Client: The target is the energy transducer TonB from *Campylobacter insulaenigrae*, and the binder is an 80-residue minibinder.
Target sequence: NNSTISSTTINNNDFLKEIKLAIDNTLVYPRQAQKMRMSGEVLVEFTWTNQQILKNIKIITPSKYKLLNESALQTIHLASKYFPKYDQTFNIRIPIIYKIN
Starting binder sequence: NPPSPEFVKALQGFVMMLVKNLEGATPEQKANDVAIAKKRIRAGGLVKKDKEELIKKLEEAAKKSEDKEEIQKMIDALKQ
Where on the target does the binder sit?

Consultant: On a surface built from two helical stretches and a short loop. One stretch supplies T26, R31, Q32 and K35, the other Q74, H77, L78, K81 and Y82, and the loop V28, Y29 and P30. It mixes greasy patches (V28, P30, L78) with positive charge (R31, K35, K81). The binder meets it mostly with its first helix, helped by its second. TonB passes energy from the inner membrane to transporters in the outer membrane. Everything here, structures and outcomes alike, comes from computation and not from experiment, so whether any of these designs really binds is unknown.

Client: The starting design is the first reference. Binder N21 lies near the end of helix 1. What does N21D do?

Consultant: It is predicted to be strongly beneficial, so the variant becomes the reference. N21 already lies against target R31, bonding through its backbone and also through its side chain to R31's backbone. D21 keeps those contacts, reaches the backbone of Q32 and touches P30. A likely reason is charge: aspartate brings a negative charge close to positive R31.

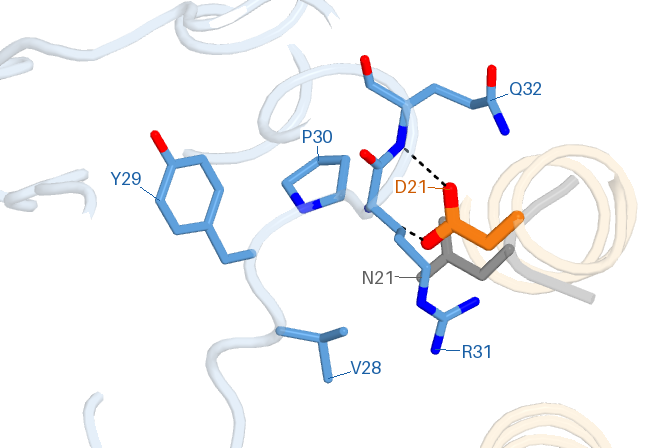
N21D, with the old side chain in gray, the new one in orange and target residues V28, Y29, P30, R31 and Q32 in blue. Dashes in these pictures mark polar contacts in a single prediction; the discussion ignores those that don't recur across predictions.

Client: Next is a double change on that reference: D21N, which restores the asparagine, and Q29E at the start of helix 2.

Consultant: Predicted affinity falls sharply, and the reference stays. N21 loses the side-chain bond to the backbone of target Q32 and the contact with P30. Q29 rests against target R31, whereas E29 hardly meets it. Losing the charge at 21 may contribute, but the pair can't show how much each change costs.

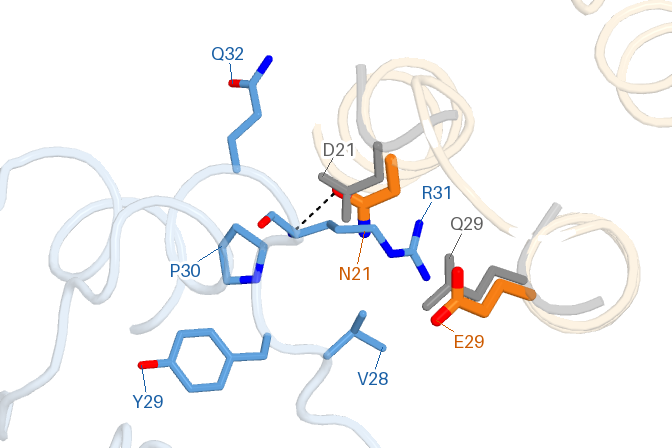
D21N and Q29E, drawn with target residues V28, Y29, P30, R31 and Q32.

Client: What about L11V with K20Q, both in helix 1?

Consultant: This variant is predicted to bind far more weakly, so it is set aside. In the reference, L11 lies against target L78, while K20 touches Q32 and bonds to it through its backbone. With both changes, the model no longer places the binder reliably, so there are no new contacts to interpret. Valine is smaller than leucine and may fill the space beside L78 less well, but K20Q could equally be involved.

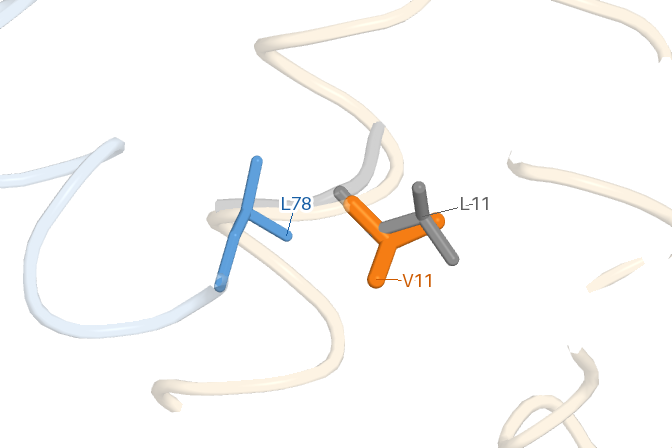
L11V, drawn with target residue L78.

Client: Now F14M in helix 1 together with R40H in helix 2.

Consultant: The predicted effect is positive, and the reference now carries D21, M14 and H40. M14 keeps the contacts F14 had with target V28 and L78. Position 40 changes more: R40 sits against T26 and bonds to its backbone, while H40 leaves T26 and rests on L78. Binder I36 also regains contact with V28. Histidine's flat ring may suit greasy L78 better than arginine's charge, but the two changes arrive together, so neither earns the credit yet.

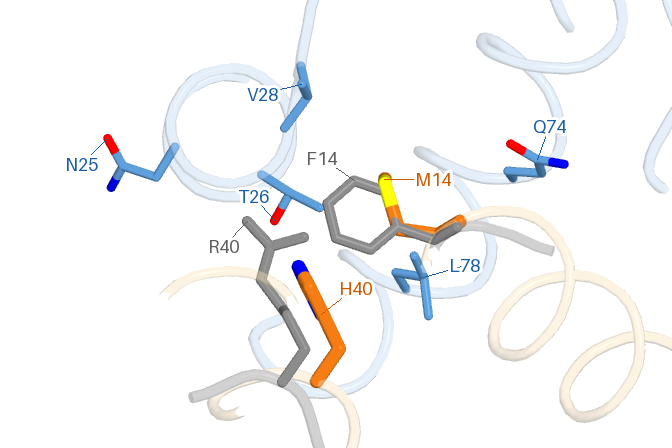
F14M and R40H, drawn with target residues N25, T26, V28, Q74 and L78.

Client: Suppose the reference loses two negative charges, through D21N and D33N. D33 is in helix 2.

Consultant: That is predicted to impair binding badly, and the reference is unchanged. D33 forms a salt bridge with target R31, and N33 has no lasting contact with the target. N21 still bonds to the backbone of R31, and now to that of Y29, but loses Q32 and P30. Asparagine is uncharged, so the pair plausibly leaves R31 poorly balanced. How the loss divides between the two positions stays open.

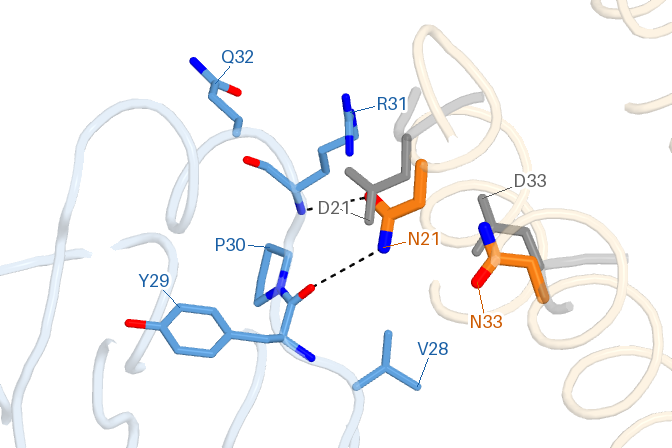
D21N and D33N, drawn with target residues V28, Y29, P30, R31 and Q32.

Client: M17 is in the middle of the helix 1 contact. What does M17P do?

Consultant: It is predicted to be highly deleterious and is not kept. M17 covers target V28 and P30, and P17 holds on to neither. The whole binder shifts, and nearby contacts go too: K20's backbone bond to Q32, and D21's touch on P30 and side-chain bond to the backbone of R31. Proline fits poorly inside a helix, which probably explains much of the disruption.

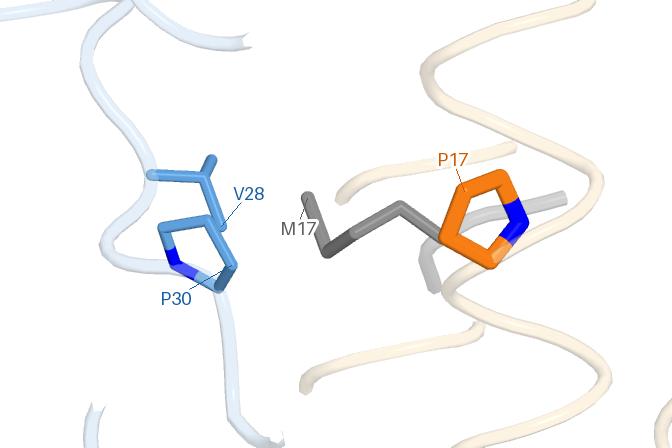
M17P, drawn with target residues V28 and P30.

Client: And G13I, also in helix 1?

Consultant: Predicted affinity falls, though less drastically, and the reference keeps G13. Glycine has only slight contact with target Q74, while I13 presses against it. A10 gains L78 and H40 gains T26, but F7 loses H77, and the backbone bonds from K20 to Q32 and from E23 to K35 disappear. Perhaps the added bulk pushes neighbouring parts of the binder out of place.

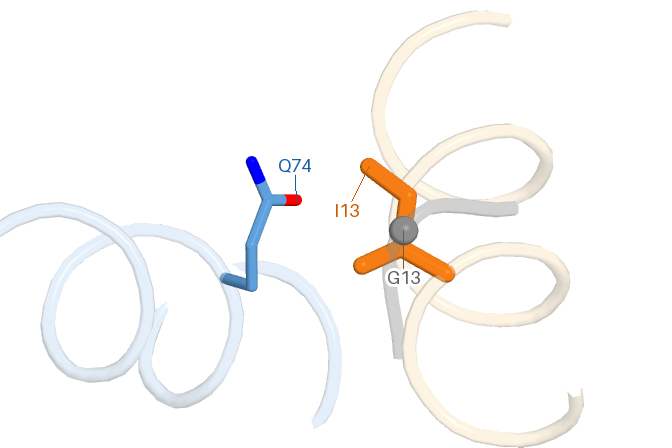
G13I, drawn with target residue Q74.

Client: Consider two helix 1 changes at once, F7M and M17E.

Consultant: The variant is predicted to bind much more weakly and is dropped. F7 spans target H77, L78 and K81, and M17 covers V28 and P30. With both replaced, the model gives no dependable placement, so the new contacts can't be read. Glutamate puts a charge where M17 met nonpolar neighbours, a plausible source of trouble, but the share due to F7M is unknown.

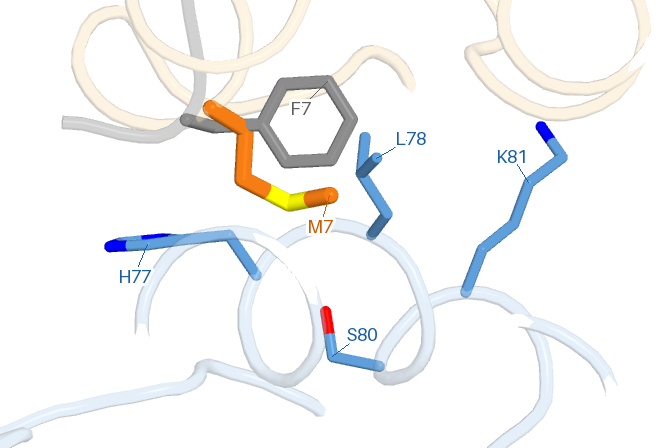
F7M, drawn with target residues H77, L78, S80 and K81.

Client: E23 is in the loop after helix 1. Does E23I matter?

Consultant: It is predicted to be neutral, so the reference keeps E23. Before and after, residue 23 bonds to target K35 through its backbone. That may be why exchanging a charged side chain for a greasy one makes so little difference.

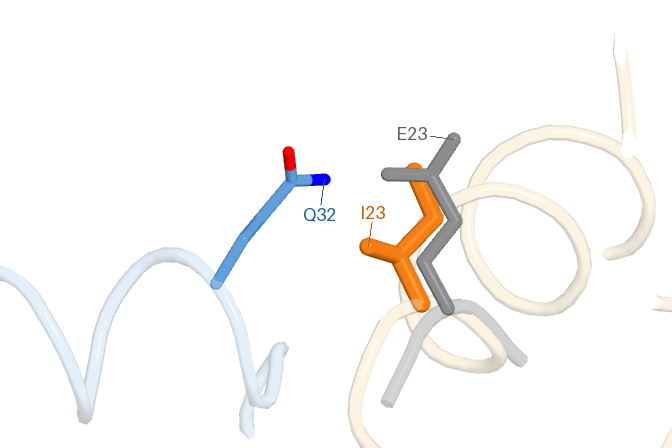
E23I, drawn with target residue Q32.

Client: What if M14F puts phenylalanine back at position 14, leaving D21 and H40 in place?

Consultant: Binding is predicted to improve, and this variant becomes the reference. F14 and M14 touch the same two target residues, V28 and L78, so the contact list doesn't explain the gain. Phenylalanine's larger aromatic surface may cover them better. The result also bears on the earlier pair: this reference differs from the one before that pair only by R40H, and both steps were upward, so the predictions favor H40 over R40.

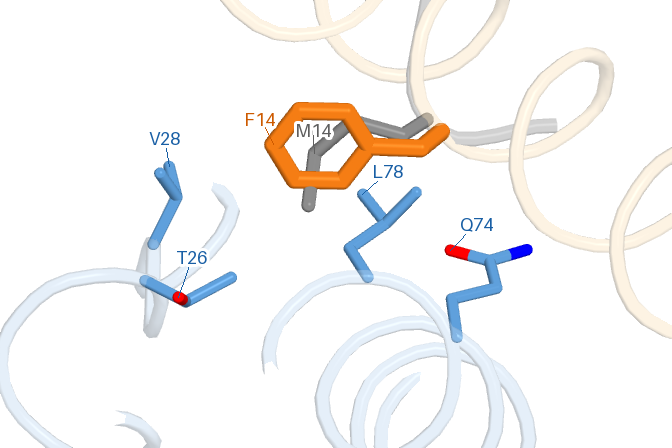
M14F, drawn with target residues T26, V28, Q74 and L78.

Client: Then D21N can be tried by itself on the new reference.

Consultant: It is predicted to be deleterious, and D21 stays. N21 keeps its touch on target P30 and R31 and its bonds with R31, and its side chain adds one to the backbone of Y29. It gives up the bond to the backbone of Q32, and Q29 comes away from R31. With so much contact preserved, the missing negative charge beside R31 is the likeliest cause. Here the change stands alone, so the loss belongs to it.

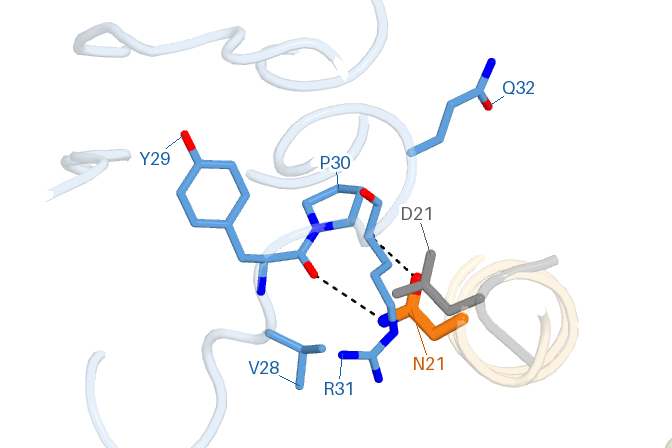
D21N, drawn with target residues V28, Y29, P30, R31 and Q32.

Client: How about E6Q near the start of helix 1, with Q29M in helix 2?

Consultant: The predicted effect is about nil, and the reference is kept. E6 has only a faint contact with target H77, and so does Q6. M29 rests against R31 just as Q29 does. Since the contacts survive, neither side chain's polarity seems to count for much here, although opposing small effects could cancel.

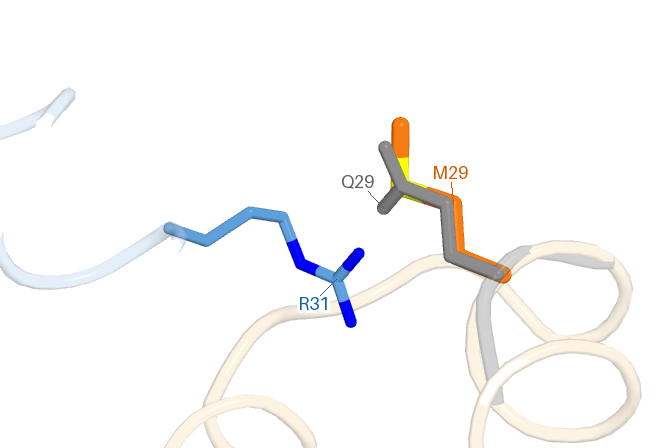
Q29M, drawn with target residue R31.

Client: Position 17 again, this time M17Q.

Consultant: The variant is predicted to bind far more weakly, so M17 remains. Glutamine is of similar length and can sit in a helix, yet Q17 keeps no lasting contact with the target, and M17's cover over V28 and P30 is gone. The probable reason is polarity: glutamine is a poor replacement for a greasy side chain against nonpolar neighbours.

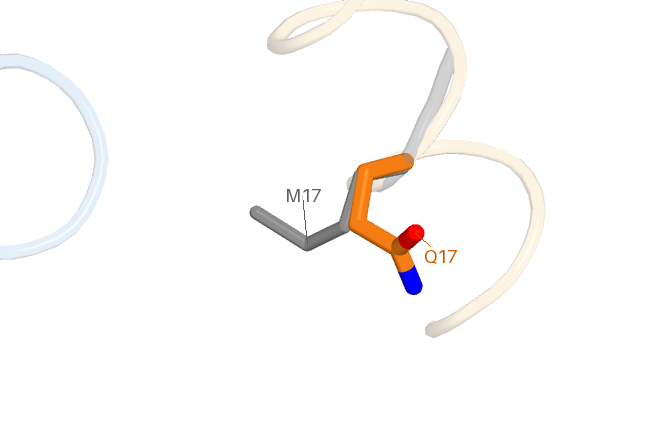
M17Q, with the old binder laid onto the new pose and no target residue close enough to be drawn.

Client: And E6H?

Consultant: Predicted affinity hardly moves, and the reference stands. H6 meets target H77 as lightly as E6 does. Elsewhere, binder K39 loses its contact with Y82, at no visible cost. A side chain with so little contact probably has little influence.

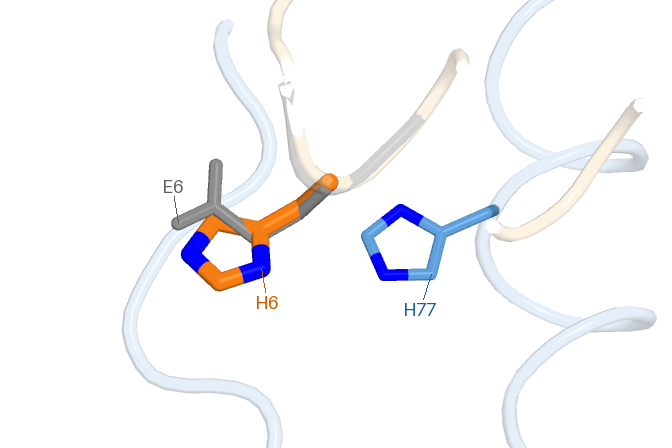
E6H, drawn with target residue H77.

Client: Next, K20Y in helix 1 with D33W in helix 2.

Consultant: The pair is predicted to impair binding, and it is not adopted. Y20 grazes target Q32 much as K20 does. W33 lies against R31, but the salt bridge from D33 is lost. D21 also loses its side-chain bond to the backbone of Q32, and Q29 leaves R31, while E23's backbone gains a bond to R31. Tryptophan offers surface but no negative charge, which may not be enough beside R31. K20Y's part isn't separated.

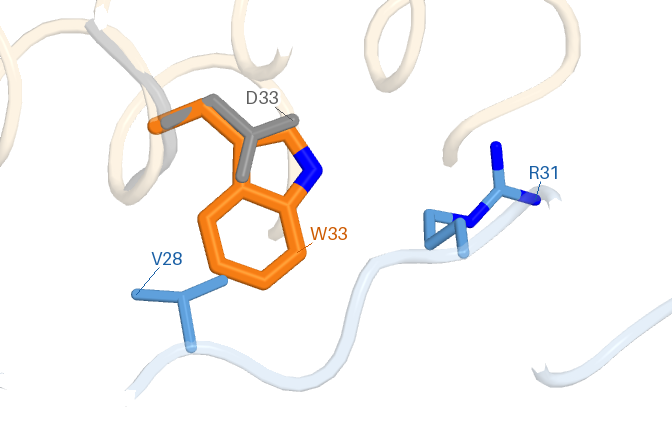
D33W, drawn with target residues V28 and R31.

Client: What about E6K with K20R, both in helix 1?

Consultant: It is predicted to be neutral, so the reference is unchanged. K6 still only skims target H77. R20 gains a bond to Q32, but through its backbone. K20R also preserves the positive charge, so a small effect is unsurprising.

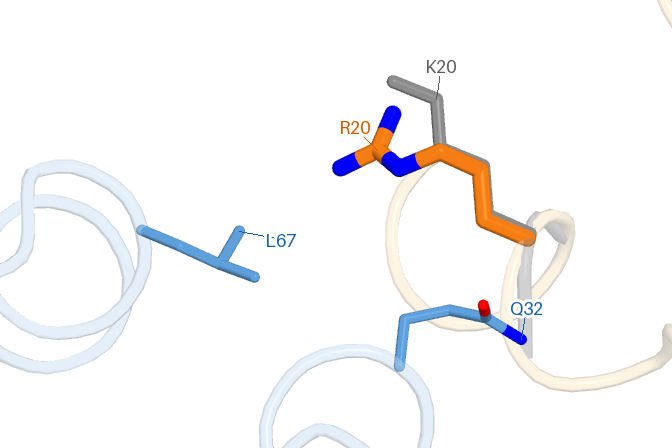
K20R, drawn with target residues Q32 and L67.

Client: Which design stands at the end?

Consultant: The reference set by M14F. It differs from the starting design by N21D and R40H, and is predicted to bind far more tightly.
Final binder sequence: NPPSPEFVKALQGFVMMLVKDLEGATPEQKANDVAIAKKHIRAGGLVKKDKEELIKKLEEAAKKSEDKEEIQKMIDALKQ

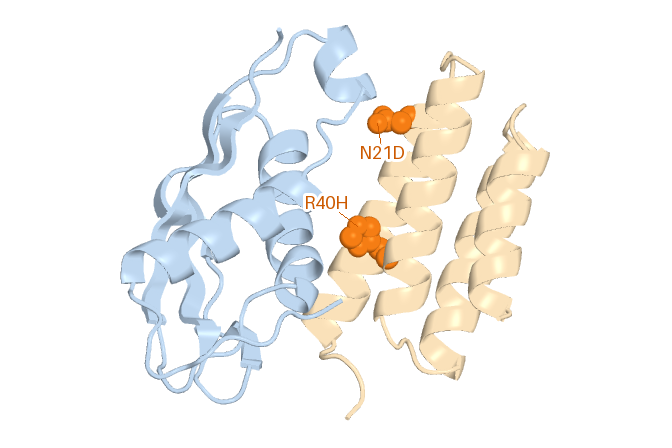
The whole final complex, with the target in pale blue, the binder in pale orange and the side chains that differ from the start as orange spheres.

Client: So what does this target want from a binder?

Consultant: The predictions favor a greasy face on helix 1, with negative charge at its end. Position 17 is the most demanding: methionine covers target V28 and P30, and glutamine or proline there is very costly. Position 14 also wants a large nonpolar side chain against V28 and L78, with phenylalanine preferred to methionine. F7 and L11 serve the area around L78 and are best kept, though their replacements were tested only alongside other changes.

Near R31, aspartate at 21 is clearly preferred to asparagine. Aspartate at 33 also looks valuable for its salt bridge, but both of its replacements came in pairs. Histidine at 40, resting on L78, is favored over arginine.

Positions 6 and 23 tolerate varied side chains, as 23 works through its backbone and 6 has little contact. Position 29 seems to accept methionine and position 20 arginine, while glutamate at 29 and glutamine or tyrosine at 20 remain unresolved. Things to avoid are bulk at G13, proline within helix 1, polar or charged side chains facing V28 and P30, and the loss of negative charge beside R31.